# Substitutions in an antibody Fv against an HPt domain protein

The target is an HPt (histidine phosphotransfer) domain-containing protein from Bacteroidota, and the sequence used here may be one domain of it. The site is a helical surface with acidic, basic and hydrophobic patches.

Target sequence: MKTDLTYLKNMSAGNKELVVEMIGIFKTQVEEFVEDMNHLYDTQQYEALGKLAHKAKSSISIMGLNDLATELKSFENMAKAGIEPEKYPAFIARFREETAEAVDELEEVSNNIDIYF

Starting Fv: VH: EVQLQESGPSLVKPSQTLSLTCSVTGDSVSSNQRSWIRKFPGNKLEYMGYIYLRGRTKYHPSLKSRISITRDTSKNQYYLQLNSVTTEDTATYYCASDDLYVWGAGTTVTVSS VL: DIVLTQSPATLSVTPGDSVSLSCRASQSVLEEFHWYQQKSHESPRLLIKYVTELMSGIPSRFSGSGSGTDFTLSINSVETEDFGMYFCQQSLFGSATFGGGTKLEIK

Structure prediction before any mutation:
Amino acid sequence: MKTDLTYLKNMSAGNKELVVEMIGIFKTQVEEFVEDMNHLYDTQQYEALGKLAHKAKSSISIMGLNDLATELKSFENMAKAGIEPEKYPAFIARFREETAEAVDELEEVSNNIDIYF
Amino acid sequence: EVQLQESGPSLVKPSQTLSLTCSVTGDSVSSNQRSWIRKFPGNKLEYMGYIYLRGRTKYHPSLKSRISITRDTSKNQYYLQLNSVTTEDTATYYCASDDLYVWGAGTTVTVSS
Amino acid sequence: DIVLTQSPATLSVTPGDSVSLSCRASQSVLEEFHWYQQKSHESPRLLIKYVTELMSGIPSRFSGSGSGTDFTLSINSVETEDFGMYFCQQSLFGSATFGGGTKLEIK
């Protein structure tokens, strides 16, 4: 699995309803992040795009997507410096793809919560 | 340099709607997440909610049924509406941005008959 | 909801003393943890973001430490300008919850 449930298990302390709610919040947030990243790129607001990447990293880390969090940190630094903007669309597309895969995993967890928690 | 300034009434009667304006200078109101925070008597701070870059909003669960945050890009302002106020809504209201780094000076609103 | 509990509620000190203010989170907030100062009749001022990052213009006598659920703001040799309220705040999942505050006052 791309996701790691350790944080959710520790934080929930057996509260399965809380875990399902947090997965729902994550699903909504990643859709918003992708839309906002594309908007900020299209309007050339690269410093704001870097700040958004930082916020996305927080949500990504909660779900244990450590490799993507590392990539978001790198993207944050590039965007804040305005370096190599021709590479940003490929990163945003990859972020969308990887978070979609994570959402699919987390939907399985949410639908079968008693198996995972 | 980004600056925020709150404006609105200092007195509102119970059951009315509290309406506040935050005027933004130094950037576009739509280029940053814009937040409302209030400080109650007794120094408790409450994050009320925000309006995000593309106009989406998120509100504190306890306020969700009566709060609205909107903006007007032509005036470079964003707004707080809080419906059906009670004396418990008496507070100093702040607008804030940039992950709560930039704050307005605050405006005190008293809810009283 | 994540609850932040600050202690002590009040610290009475003499200028020159070194102090520590505590904030405990009800669940891990990772590194999404920040400290604010608010003096009378002023808006809150961000002192430290992400546990340890001192904001520009904040004196080096301020420092932050901690991880997960337990966080500390330290002031090495308190100056008269430091008296006021101190709030902790978490920003996990883009939320914001403030602690109840610690009042730092002159003894």

All structures and outcomes here come from computation rather than measurement. Antibody residues are marked HC (heavy chain) or LC (light chain) and numbered sequentially along each chain; unmarked residues belong to the target.

In the starting model, CDR-H2 faces Glu32, Glu35 and Asp36, CDR-H3 faces Lys51 and Lys55, and the light chain covers residues including Tyr7, Met22, His54 and Ile62. Each design is made from, and compared with, the best so far, called the working design.

## HC D99L

This variant's predicted affinity for the target decreases. HC Asp99 forms a salt bridge with Lys55, whereas leucine finds no lasting contact. Losing the charge pair probably explains the drop, and aspartate stays.

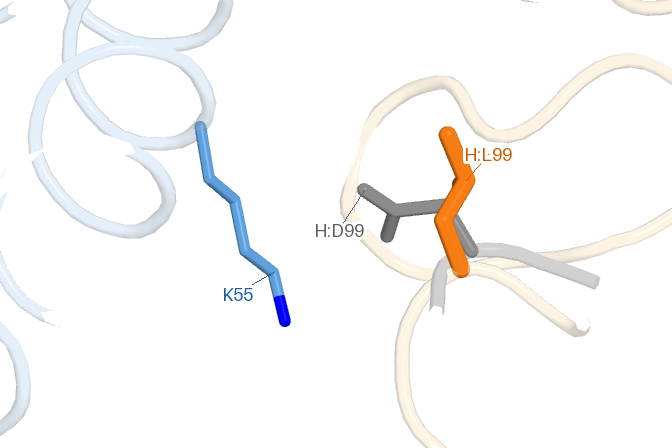
HC D99L beside Lys55, with the old side chain gray, the new one orange and the target blue. These views use one predicted model apiece and draw its polar contacts as dashes; the text follows the consensus of the predictions, so the two can differ.

## HC N32D

If you make HC N32D, modelled binding stays put. Neither side chain holds a contact from this CDR-H1 position, so the added charge has no steady partner in this design. The substitution is set aside.

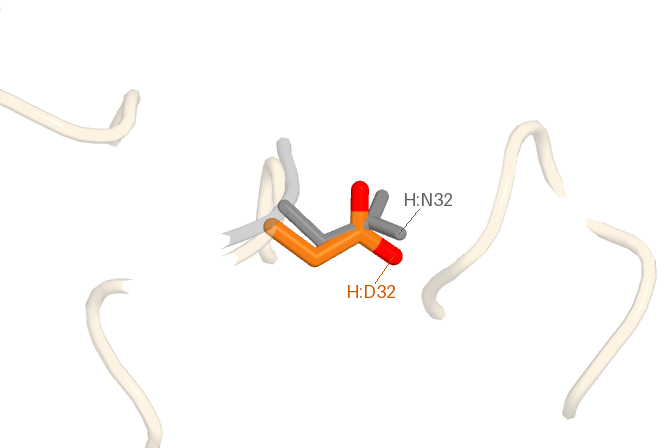
HC N32D, with no target residue near enough to draw.

## HC S31D

When HC S31D is introduced, predicted binding holds steady. Serine and aspartate both merely graze Gln45, and the working design is unchanged.

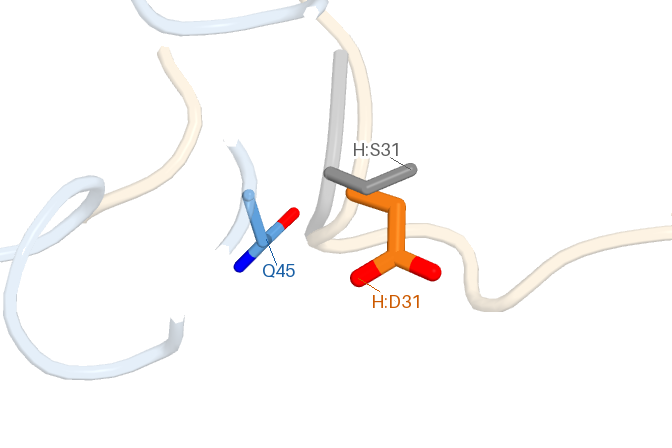
HC S31D beside Gln45.

## HC Y52W with LC L30N, L92V and F93L

By the model's reckoning, this variant binds about as well as the working design. HC Tyr52 rests against Asp36; tryptophan hydrogen-bonds to it and reaches Leu52 and Lys55. LC Asn30 preserves the contact with Tyr7, and LC Leu93 retains most of phenylalanine's partners, but the shorter LC Val92 only brushes Ile62. Gains and losses may cancel, and none of the four is kept.

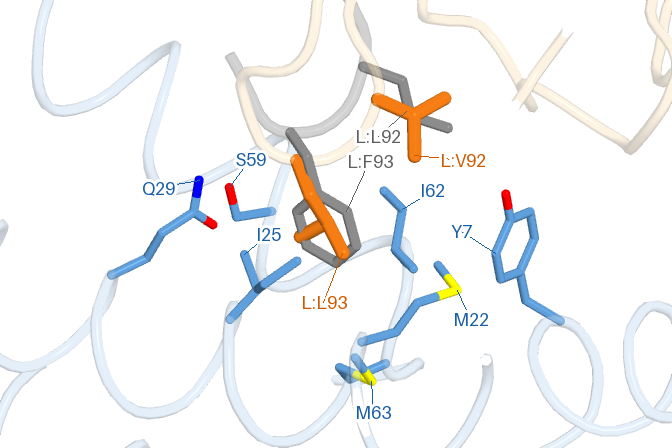
LC F93L and L92V with target residues including Tyr7, Met22, Gln29 and Ile62.

## HC L53W, R56H and D98Q with LC Y50H

For this variant, we'd expect much weaker binding than the working design's. The original residues supply packing against Leu40 and His54 and salt bridges to Glu32, Asp36 and Lys51. The variant cannot be placed reliably, so its contacts are unknown. Removing two complementary charges is a plausible cause, but no single substitution can be blamed. All are dropped.

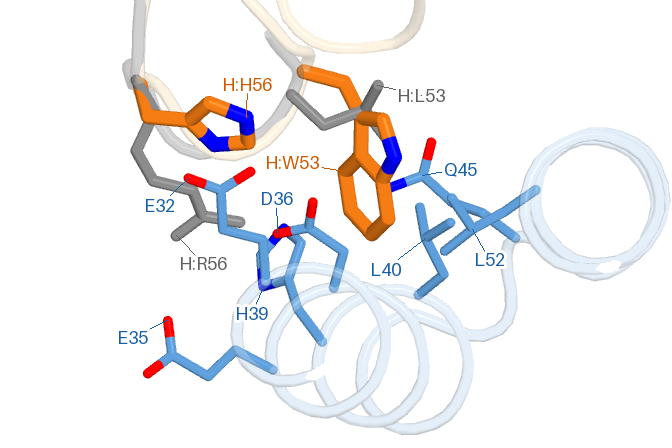
HC R56H and L53W laid onto the earlier pose, near Glu32, Asp36 and Leu40.

## LC Y50F

In silico, LC Y50F should not alter affinity appreciably. Both rings lie against His54, and LC Ser28 gains packing with Tyr7. The tyrosine hydroxyl seems dispensable here, but removing it brings no advantage, so tyrosine remains.

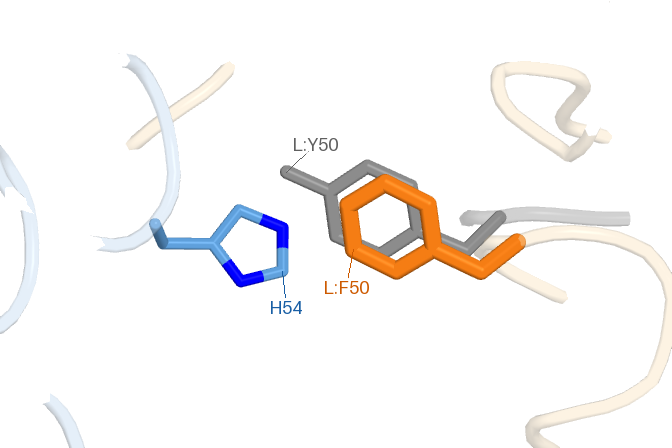
LC Y50F beside His54.

## HC D98N

The HC D98N variant's computed affinity decreases. Asparagine has nearly the shape of aspartate but no charge, and the salt bridge to Lys51 disappears without a replacement. This suggests that a side chain this small needs its charge to contribute. Extra packing between LC Ser28 and Tyr7 does not compensate, and aspartate stays.

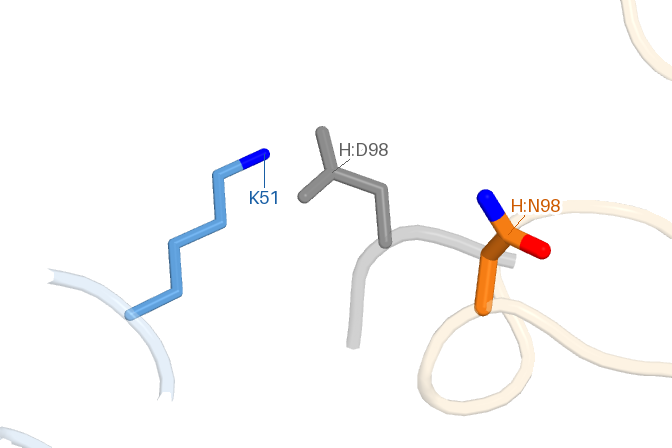
HC D98N beside Lys51.

## HC R56N and D98W with LC Y50H and G94S

If you make these four substitutions, predicted binding stays about level. The salt bridges from HC Arg56, Asp98 and Asp99 all vanish. In exchange, HC Trp98 lies against Lys51, Leu52 and Lys55, LC His50 hydrogen-bonds to His54, LC Ser94 hydrogen-bonds to Gln29, and LC Phe93 reaches Phe26. Packing and hydrogen bonds apparently can offset lost charge pairs, though the set is not adopted.

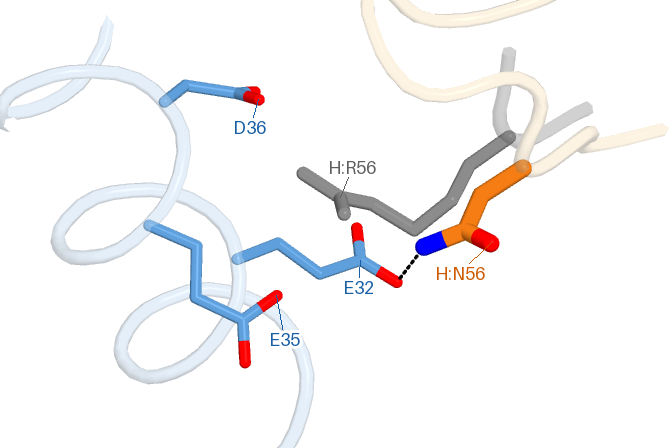
HC R56N beside Glu32, Glu35 and Asp36.

## HC R54H

When HC R54H is introduced, modelled binding improves. Arginine contacts Glu35 and His39 and forms a salt bridge with Asp36. The more compact histidine hydrogen-bonds to Asp36 and still meets His39, while HC Lys58 gains a salt bridge to Glu32. The benefit may therefore lie partly in how the whole loop meets the acidic patch. This becomes the working design.

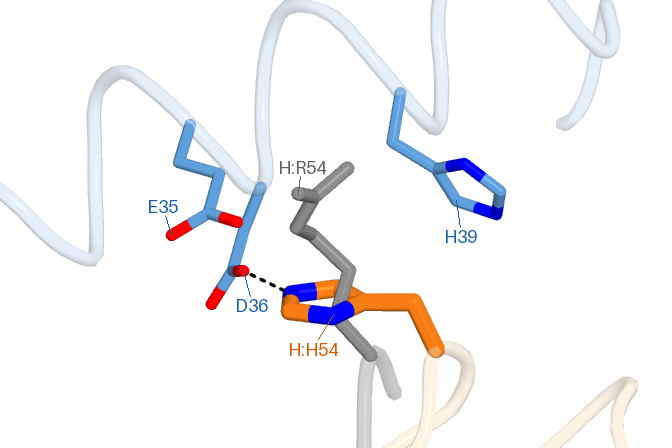
HC R54H beside Glu35, Asp36 and His39.

## HC S30T, L53Y and D99G with LC F93M

By the model's reckoning, this variant is a far weaker binder. HC Gly99 gives up the Lys55 salt bridge, and LC Met93 loses phenylalanine's packing with Gln29, Ser59 and Met63. HC Tyr53 adds contact with Asp36, while HC position 30 remains unengaged. The lost bridge fits the HC D99L result, and reduced packing may compound it. The set is discarded.

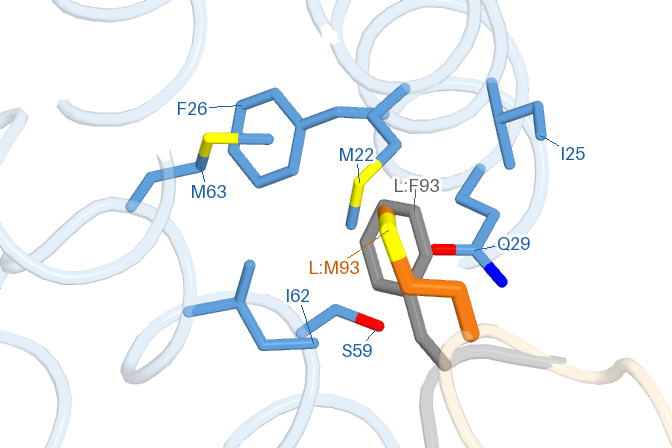
LC F93M with target residues including Met22, Phe26, Ile62 and Met63.

## HC L53G and H54Y

For this pair, we'd expect weaker binding. Glycine removes the packing of HC Leu53 against Leu40. HC Tyr54 leaves Asp36, meets Glu35, and hydrogen-bonds to Asp42 and the His39 backbone. The pose shifts, breaking contacts with Lys51, Lys55 and Ser58. Leucine may help seat the loop, although the pair does not isolate its role. Neither change is kept.

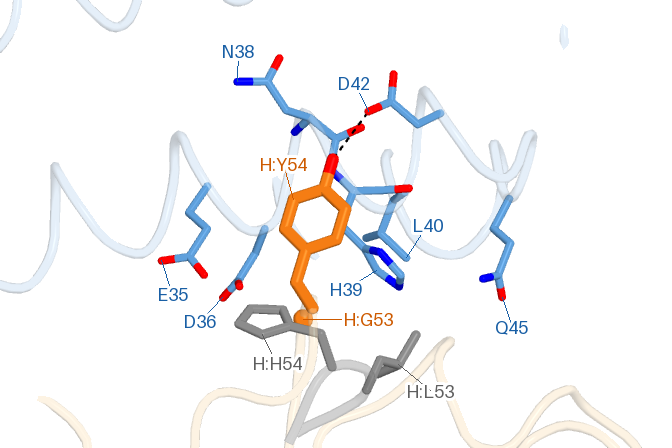
HC H54Y and L53G with target residues including Glu35, His39, Leu40 and Asp42.

## HC S31D with LC G94S

In silico, this pair should lower affinity. HC Asp31 now hydrogen-bonds to Gln45, but LC Ser94, like glycine, only skims Gln29. The salt bridge from HC Lys58 to Glu32 is lost, which may outweigh the new bond. The working design stands.

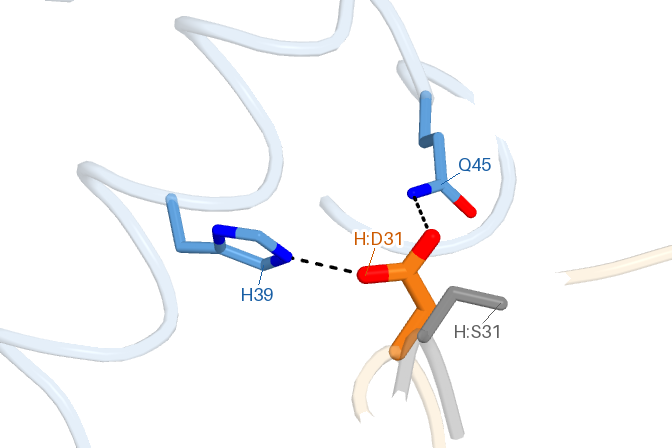
HC S31D near His39 and Gln45, with the old binder laid onto the new pose.

## HC S31D, N32D and H54Y with LC S95F

This variant's predicted affinity increases. HC Tyr54 trades histidine's Asp36 contacts for packing with Glu35 and keeps His39. HC Leu53 picks up Asp36 as HC Tyr52 releases it, and LC Phe93 loses some packing. HC Asp31 hardly reaches Gln45, and neither HC Asp32 nor LC Phe95 has a steady partner. These contacts do not clearly explain the gain. All four substitutions enter the working design.

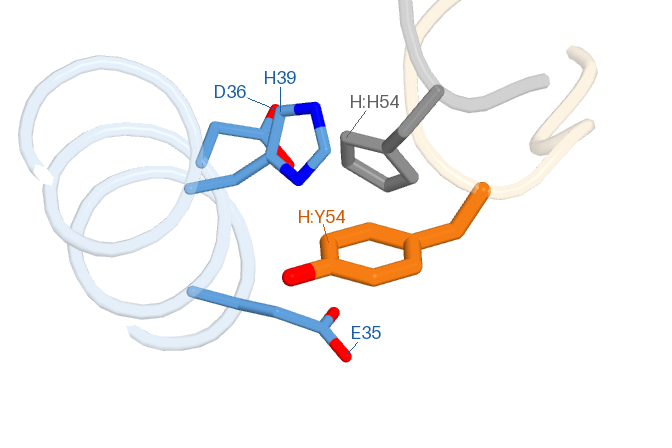
HC H54Y beside Glu35, Asp36 and His39.

## HC Q33A and R34W

If you make this pair, computed binding goes down. HC Gln33 only brushes Lys55, and HC Arg34 and both replacements lack stable target contacts. However, HC Asp98 switches from Lys51 to Lys55, and HC Asp99 loses its salt bridge. One or both original residues may help position CDR-H3, and both are retained.

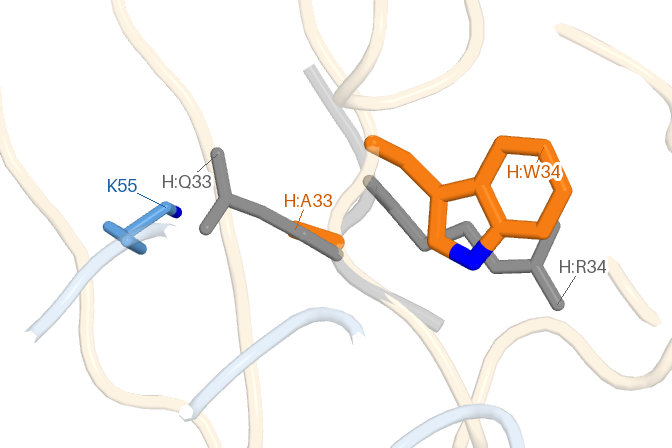
HC Q33A and R34W with Lys55.

## HC R56F and D98G with LC S28E and L92K

When these substitutions are introduced, predicted binding declines sharply. No dependable pose emerges, so only the old contacts offer clues. The changes remove salt-bridge partners for the acidic patch and Lys51, and put charges where the light chain meets Tyr7 and Ile62. Any of these could hurt, and none is carried forward.

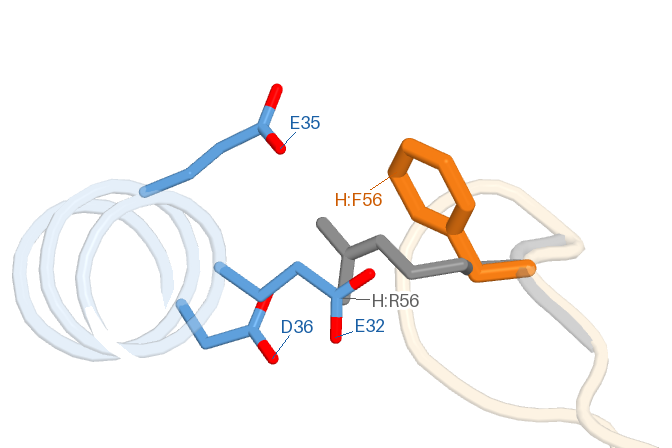
HC R56F laid onto the earlier pose, beside Glu32, Glu35 and Asp36.

## LC V51G and G94S

By the model's reckoning, this variant is a stronger binder. LC Ser94 hydrogen-bonds to Gln29, which glycine scarcely reaches, while LC position 51 has no steady target contact in either form. LC Gln27 gains packing with Asn10 and hydrogen bonds to the Tyr7 and Met11 backbone, though LC Glu32 releases Ser58. The light chain may be settling more favorably. Because LC G94S also appears in a neutral and a weaker design, it cannot take sole credit. The pair joins the working design.

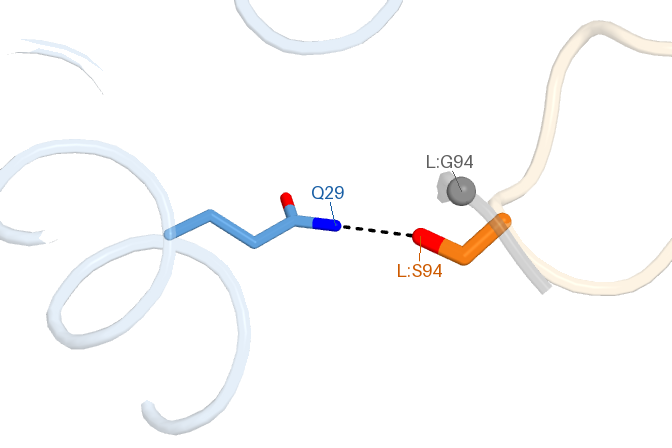
LC G94S beside Gln29.

## HC R56H

For HC R56H, we'd expect far weaker binding. Arginine forms salt bridges with Glu32, Glu35 and Asp36; histidine, shorter and mostly neutral, just grazes Glu35. Some light-chain contacts with Tyr7 and Met11 also go. Reach and charge appear important here, and the earlier tolerance of HC R56N may reflect compensation by its companion substitutions. Arginine stays.

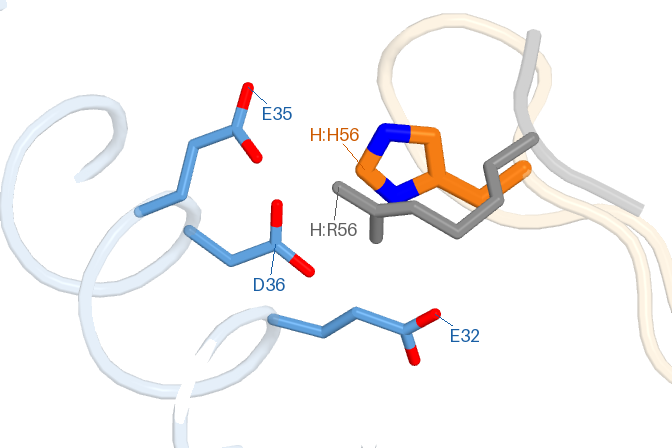
HC R56H beside Glu32, Glu35 and Asp36.

## HC D32G, Q33E and Y52A with LC F93M

In silico, this set should lower affinity greatly. HC Asp32 by now pairs with Lys51, a bridge that glycine removes. HC Ala52 loses tyrosine's faint contacts, and LC Met93 keeps Ile62 but gives up Tyr7, Met11 and Met22. HC Arg56 also loses its bridge to Glu32. HC Glu33 turns a hydrogen bond to Lys55 into a salt bridge, apparently too little to compensate. The set is dropped.

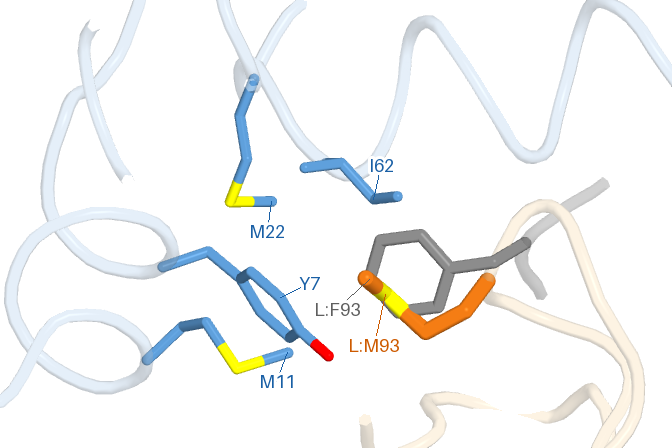
LC F93M with Tyr7, Met11, Met22 and Ile62.

## The resulting design

The best design carries HC S31D, N32D and R54Y (by way of histidine) with LC V51G, G94S and S95F. It is predicted to bind far better than the starting Fv, with a confidently modelled interface.

Final Fv: VH: EVQLQESGPSLVKPSQTLSLTCSVTGDSVSDDQRSWIRKFPGNKLEYMGYIYLYGRTKYHPSLKSRISITRDTSKNQYYLQLNSVTTEDTATYYCASDDLYVWGAGTTVTVSS VL: DIVLTQSPATLSVTPGDSVSLSCRASQSVLEEFHWYQQKSHESPRLLIKYGTELMSGIPSRFSGSGSGTDFTLSINSVETEDFGMYFCQQSLFSFATFGGGTKLEIK

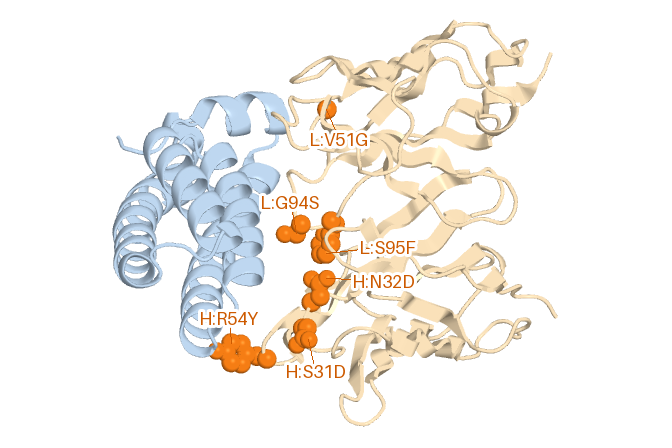
The final complex, with the target pale blue, the binder pale orange and side chains that differ from the start as orange spheres.

## What this target wants from a binder

The predictions favor complementary charges on the heavy chain. The acidic patch of Glu32, Glu35 and Asp36 suits long, positive side chains, above all HC Arg56, supported by HC Lys58. Lys51 and Lys55 suit the carboxylates of HC Asp98 and Asp99, joined in the final model by HC Asp32 and a hydrogen bond from HC Gln33. Near His39 and Leu40, the favored arrangement is a hydrophobic HC Leu53 beside a polar aromatic ring at HC position 54.

On the light chain, the predictions favor hydrophobic bulk from LC Leu92 and Phe93 over the patch formed by Tyr7, Met11, Met22 and Ile62. Leucine at LC position 93 is tolerated in one combination, whereas both combinations containing methionine fare much worse. Hydrogen bonds surround this packing: LC Gln27 and Ser28 near Tyr7, LC Ser94 to Gln29, and LC Glu32 and Tyr50 to His54.

The models argue against neutralizing HC Arg56, Asp98 or Asp99 without supplying replacement contacts. They also suggest caution in cutting CDR-H2 side chains down to glycine or alanine, or in replacing HC Gln33 and Arg34 together, since residues with little target contact may still support those that carry the interface.